The starting design is a 92-residue minibinder with three helices, modelled against a bacterial CENP-V/GFA domain-containing protein. All structures and binding effects here are predictions, not experimental findings.

Target: MPQKYIGSCHCGAVAFETELDTASCITCNCSMCGRAGTVLSFVPENAFHLQKGADELTDYLFHKEHIHHVFCQTCGIKPFAYAKGENGETTYAVNLRCLENLDIDSLTPQKVDGKSY

Starting design: DKKELLKRARQWYEIYMDWAKLAMKAMPKGEDPEDAMFYLKIAIVSFMEFKKLVKEAKKKGVLTKEMRRLARSARKMRRKYRRFLRRRRRRR

Predicted complex (target, then binder):
Amino acid sequence: MPQKYIGSCHCGAVAFETELDTASCITCNCSMCGRAGTVLSFVPENAFHLQKGADELTDYLFHKEHIHHVFCQTCGIKPFAYAKGENGETTYAVNLRCLENLDIDSLTPQKVDGKSY
Amino acid sequence: DKKELLKRARQWYEIYMDWAKLAMKAMPKGEDPEDAMFYLKIAIVSFMEFKKLVKEAKKKGVLTKEMRRLARSARKMRRKYRRFLRRRRRRR
Repeated sequence: MPQKYIGSCHCGAVAFETELDTASCITCNCSMCGRAGTVLSFVPENAFHLQKGADELTDYLFHKEHIHHVFCQTCGIKPFAYAKGENGETTYAVNLRCLENLDIDSLTPQKVDGKSY
Repeated sequence: DKKELLKRARQWYEIYMDWAKLAMKAMPKGEDPEDAMFYLKIAIVSFMEFKKLVKEAKKKGVLTKEMRRLARSARKMRRKYRRFLRRRRRRR
């Protein structure tokens, strides 16, 4: 059952609200996820609302314009990523480690082998 | 509520199919493997959500003909990209 969460980077400059089910989450051993240490869930754009810090985000330029890997420019935390699908709708990758009142150690994420891609 | 279950299942099915198709288009090209993996991760989690909703509907006795049709389509797509991933591993 989806629940509402508040999330932020470490310094508080970037804050968002989201509605998601934490049972549906993954980790990945790919280059980006492995270094960022993210635990990911995904939500449609109507379930994600950036509340603060749109101008506090650094967008990682190494990827094509399609996927926005964003980081807080002050503290370096990766709170989420996003990309627009072919239907024009944006999907958000939410770093569950950034959610308030969530026991991250209670989760059993599915391990995705991104290195084998 | 069964109306809400169906609405959410349709939503996650559409997200899943959109991103699974993008992953399937990107994987053969090999130009942007990080992008293809990102699309695939969205598809994987979307399938988890969709499958959960179908299972809940079945358990509650409210599984519709439409939901069964979507589930068959979703599994067919999953077999496609899983087959592709197996071929890639063999060529390495």

Helix 2 lies across the target's Ile26, Cys28, Phe42 and Ile67. Helix 1 runs past target Pro44 and the stretch from Ala83 to Glu86, while helix 3 reaches target Tyr117. Each candidate is compared with the parent sequence, the best design so far.

Problem: Binder Trp19 hydrogen-bonds to target Thr91, Leu22 touches target Glu86, and Val45 meets target Ile26 and Phe42. Any binding penalty from W19F+L22H+V45W?

Solution: None is predicted, and no bonus either, so the parent stays. Phe19 loses the hydrogen bond, His22 keeps its partner, and Trp45 bonds to target Phe42's backbone. Gains and losses may cancel.

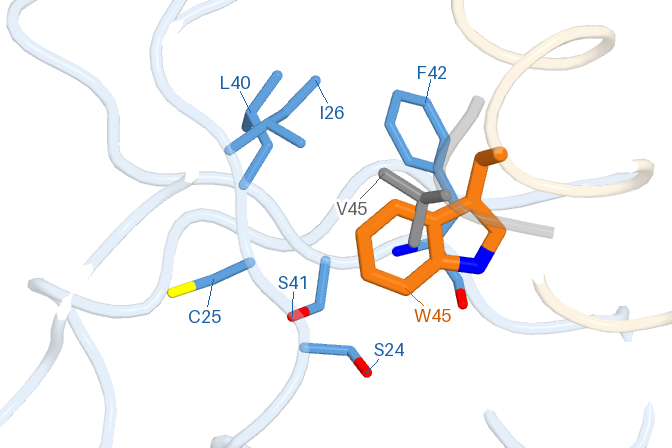
V45W near target Ile26, Ser41 and Phe42, with the old side chain gray, the new one orange and target residues blue. Each close-up shows one of several predicted models, with close polar atoms joined by dashes; the text goes by what most predictions agree on, which may be fewer bonds.

Problem: Binder Met27 and Arg88 touch target Tyr117, while Lys52 salt-bridges to target Asp21. Would M27L+K52G+R88H be preferred over the parent?

Solution: No; neither is predicted to bind better. Those contacts fade, but binder Arg89 engages target Asp113, Ser116 and Tyr117, perhaps compensating.

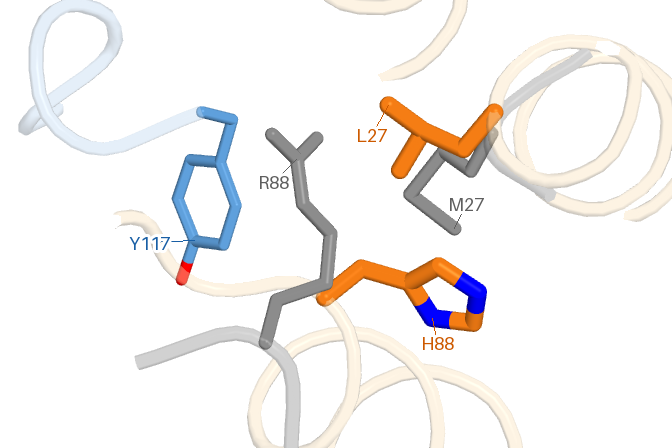
R88H and M27L beside target Tyr117.

Problem: Binder Ile15 touches target Pro44, Asp18 sits near the like-charged target Glu86, and Lys41 lies against target Ile26, Cys28, Cys33 and Phe42. Is I15F+D18E+K41R worth it?

Solution: Probably not; binding is predicted to fall. Phe15 adds target Thr91, Glu18 only grazes its neighbours, and Arg41 loses target Cys33. A bulkier charged group may suit that greasy patch poorly.

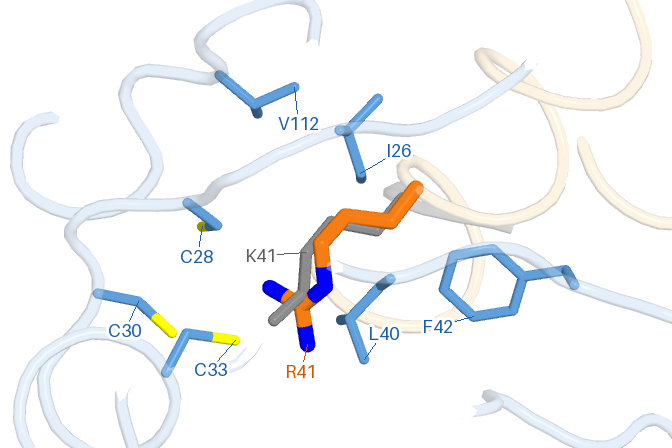
K41R among target Ile26, Cys28, Cys33 and Phe42.

Problem: Binder Glu4 has no steady partner, Glu34 touches target His63, and Ile42 meets target Phe42 and Thr91. Would binding be better or worse after E4R+E34D+I42A?

Solution: Better, by prediction, and this becomes the parent. Asp34 hydrogen-bonds to target His69, Ala42 still touches target Phe42, and Arg4 stays unengaged. Smaller side chains may let the binder settle, since its Asp18 now bonds to target Glu86's backbone.

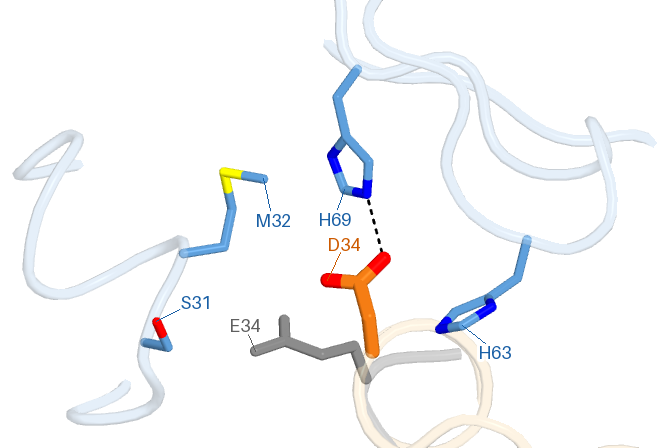
E34D near target His63 and His69.

Problem: Binder Asp32 hydrogen-bonds to target His63, Lys41 occupies the greasy patch, and Arg89 touches target Ser116. How does D32H+K41M+R89K change affinity?

Solution: It probably raises it, in the model, and all three substitutions are carried forward. His32 keeps the bond, Lys89 loosens, and Met41 trades target Cys33 for Leu40. Removing a charge from nonpolar surroundings is a plausible cause, though not tested alone. Binder Asp34 leaves target His69 and now bonds to the backbone of target Ser31 and Met32.

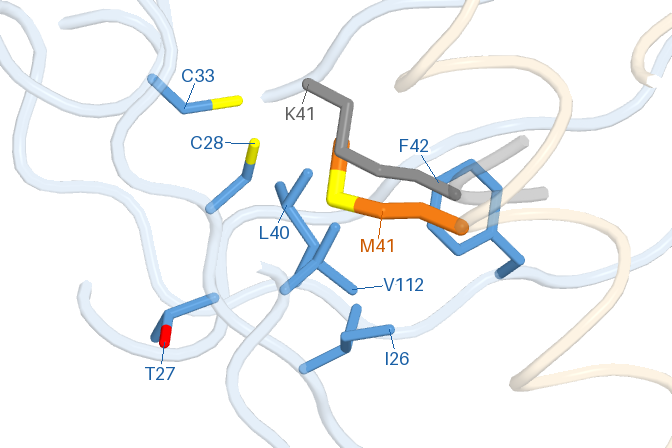
K41M among target Ile26, Cys28, Leu40 and Phe42.

Problem: Binder Leu40 grazes target Val112, Lys52 pairs with target Asp21 and Ser24, and Arg88 bonds to target Tyr117's backbone. Any penalty from L40F+K52G+R88A?

Solution: Yes, a predicted penalty, so the parent stays. None of the new residues holds a contact. K52G was tolerated earlier, so weaker anchoring at target Tyr117 may matter more.

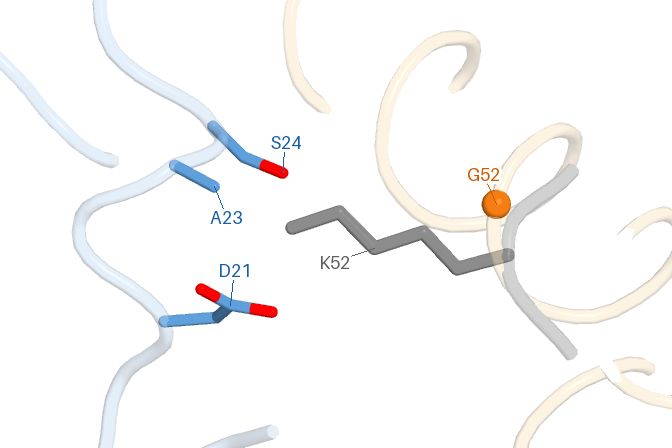
K52G near target Asp21 and Ser24.

Problem: Binder Asp34 bonds to the target's backbone, Asp35 touches target His63 and Ile67, and Phe38 meets target Phe42, Ile67, Ala83 and Ala93. Would D34L+D35Y+F38M be preferred?

Solution: No, the parent is predicted to bind far better. Tyr35 keeps its partners, but Leu34 cannot make the hydrogen bonds and Met38 loses both target alanines. Giving up a polar anchor and a well-fitted ring together may explain the large drop.

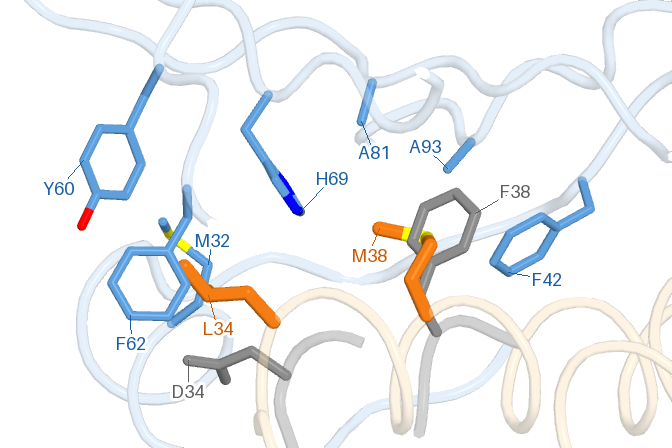
F38M and D34L near target Met32, Phe42 and Ala93.

Problem: Binder Ile15 touches target Pro44, Lys25 salt-bridges to target Glu86, and Met48 meets target Ser24 and Gln110. Is I15V+K25Y+M48K worth it?

Solution: Not for binding; no change is expected. Val15 loosens and Tyr25 disengages, while Lys48 hydrogen-bonds to target Gln110. These positions appear forgiving.

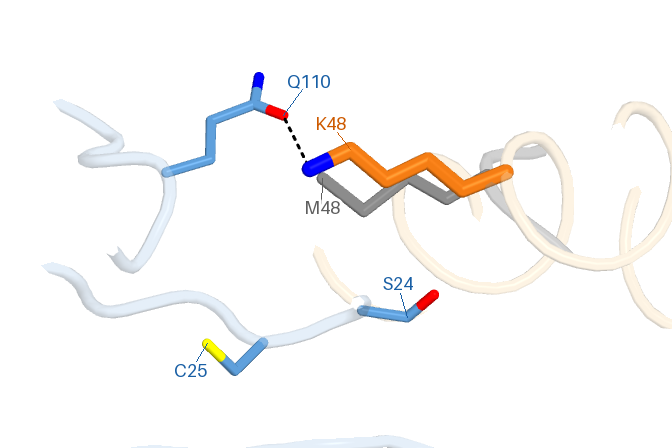
M48K near target Ser24 and Gln110.

Problem: Binder Gln11 grazes target Pro44 and Asn46, Asp18 bonds to target Glu86 and Asn87, and Tyr39 bonds to target His66 while touching Ile67. Better or worse after Q11A+D18S+Y39N?

Solution: Worse, the model suggests. Ala11 disengages and Ser18 keeps the hydrogen bonds, but Asn39 only brushes target His66. Losing tyrosine's reach and ring surface is the likeliest cost.

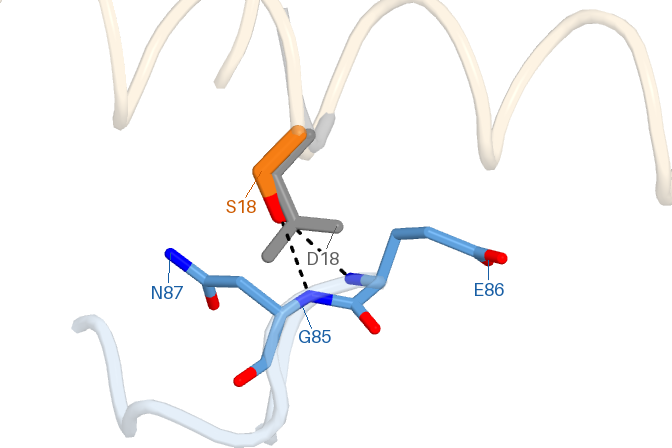
D18S beside target Gly85, Glu86 and Asn87.

Problem: Binder Lys25 pairs with target Glu86, Tyr39 holds target His66 and Ile67, and Glu56 has no steady partner. How does K25P+Y39F+E56N change affinity?

Solution: A drop is predicted. Phe39 keeps target Ile67 but lacks the hydroxyl for His66, while Pro25 and Asn56 make no steady contact. The missing hydroxyl may matter, and proline could distort helix 1.

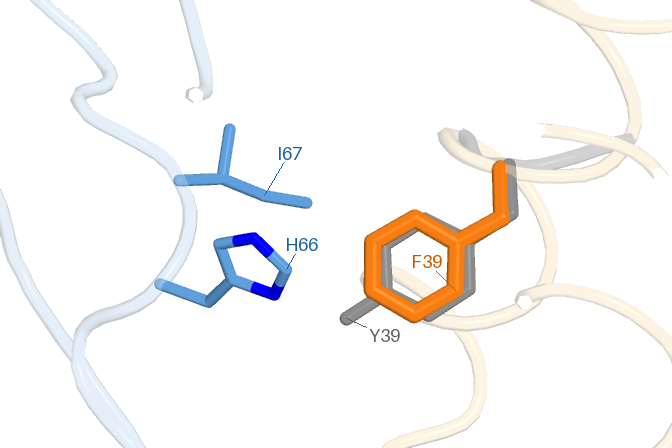
Y39F beside target His66 and Ile67.

Problem: Binder Trp19 spans target His66, Ala83 to Gly85, and Thr91. Binder Ile44 touches target Ile26, and Lys52 pairs with target Asp21. Any penalty from W19T+I44Q+K52Q?

Solution: Yes, one is predicted. Gln44 adds a bond to target Gln110, but Thr19 and Gln52 disengage. Threonine is probably too small for a site where phenylalanine was tolerated.

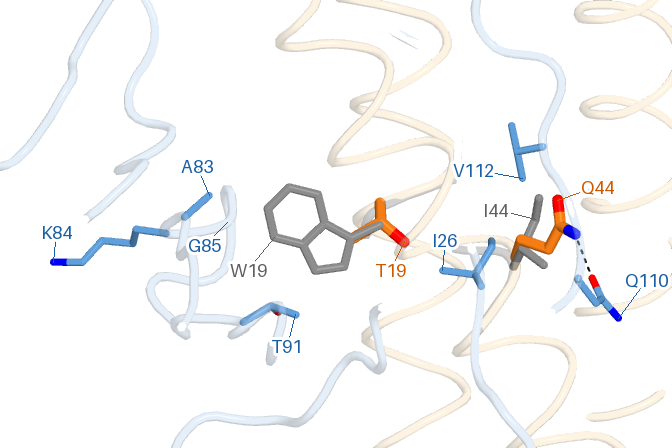
W19T and I44Q near target Ile26, Ala83, Thr91 and Gln110.

Problem: Binder Ile15 rests against target Pro44, Trp19 bonds to target Thr91, and Lys52 pairs with target Asp21. Would I15H+W19T+K52Q be preferred?

Solution: No, the parent is expected to bind better. His15 adds target Thr91, Thr19 and Gln52 make only glancing contacts, and the binder shifts position. This again suggests that a ring at 19 helps seat helix 1, although K52Q accompanies both losses.

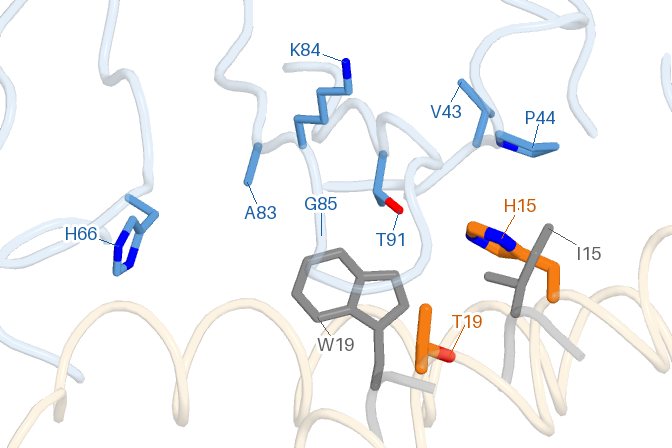
W19T and I15H near target Pro44, Ala83 and Thr91.

Problem: Binder Asp34 bonds to target Ser31 and Met32, Val45 touches target Ser24, Ile26 and Phe42, and Met48 meets target Ser24 and Gln110. Is D34F+V45A+M48K worth it?

Solution: Probably not; weaker binding is predicted. Phe34 gives up the backbone bonds, Ala45 keeps only target Phe42, and Lys48 sits loosely. M48K was tolerated before, which points to the other two.

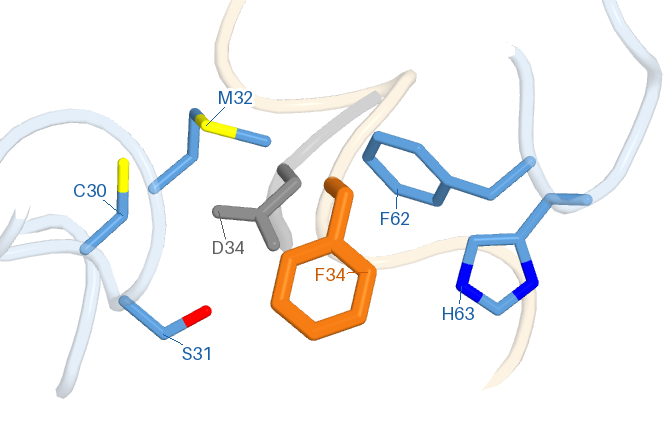
D34F near target Ser31, Met32, Phe62 and His63.

Problem: Binder Asp34 holds the target's backbone, Glu56 is unengaged, and Arg88 bonds to target Tyr117. Better or worse after D34Y+E56L+R88L?

Solution: Worse, according to the prediction. Tyr34 bonds to target Ser31 but loses the backbone bonds, Leu56 touches target Met1, and Leu88 only skims target Tyr117. Extra bulk seems a poor trade for those polar anchors.

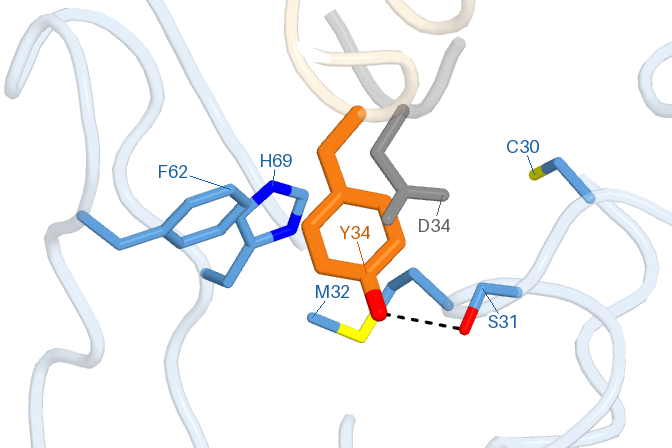
D34Y near target Ser31, Met32 and Phe62.

Problem: Binder Arg8 grazes target Pro2, Ala36 touches target Tyr117, and Glu49 bonds to target Ser24 near the like-charged Asp21. How does R8F+A36P+E49D change affinity?

Solution: It probably lowers it, in the model. Phe8 and Pro36 disengage, while Asp49 keeps both the bond and the repulsion. Proline may disturb the start of helix 2, as binder Glu31 and Pro33 also lose target Tyr117.

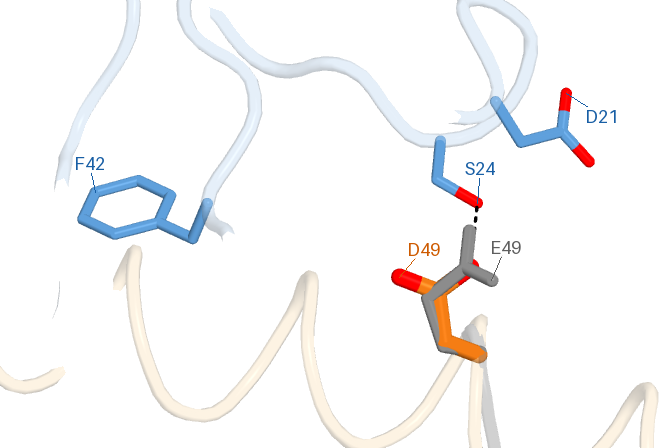
E49D near target Asp21 and Ser24.

Problem: Binder Asp18 bonds to target Glu86 and Asn87, Asp35 touches target His63 and Ile67, and Lys89 grazes target Ser116. Any penalty from D18A+D35V+K89E?

Solution: None is predicted, nor any bonus. Ala18 touches target Asn87 without hydrogen bonds, Val35 keeps target Ile67, and Glu89 disengages. The contacts don't explain why losing those bonds costs so little.

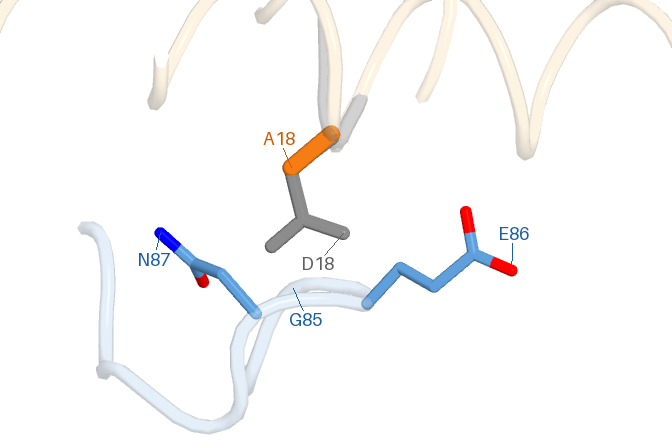
D18A beside target Gly85, Glu86 and Asn87.

The best design carries E4R+D32H+E34D+K41M+I42A+R89K. It is predicted to bind better than the start, with a confidently modelled interface.

Final design: DKKRLLKRARQWYEIYMDWAKLAMKAMPKGEHPDDAMFYLMAAIVSFMEFKKLVKEAKKKGVLTKEMRRLARSARKMRRKYRRFLRRRKRRR

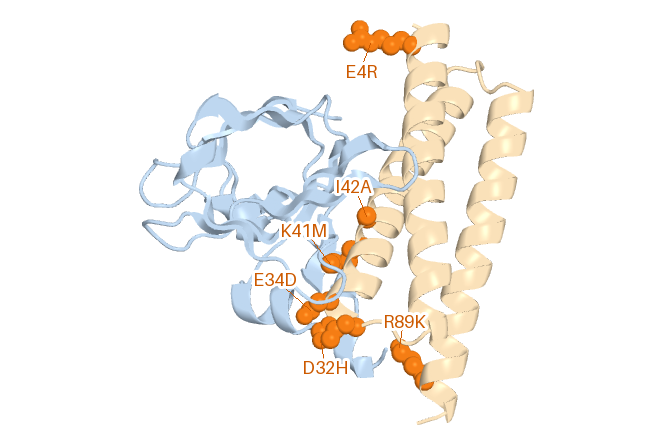
The final complex, with the target pale blue, the binder pale orange and side chains that differ from the start as orange spheres.

Since substitutions came in groups, the lessons for single positions are inferences. The predictions favor a nonpolar face on helix 2: binder Phe38, Met41, a small Ala42 and at least valine's bulk at 45, covering target Ile26, Leu40, Phe42 and Ile67. Around it, they favor a short hydrogen-bonding Asp34 at target Ser31 and Met32, Tyr39 at target His66, an aromatic residue at 19 beside target Ala83 to Gly85, and an arginine from helix 3 reaching target Tyr117.

Binder positions 18, 35 and 48 look more forgiving, as do the salt bridges from 25 and 52. The predictions argue against bulky or greasy residues at 34, arginine at 41, threonine at 19, and proline at 25 or 36.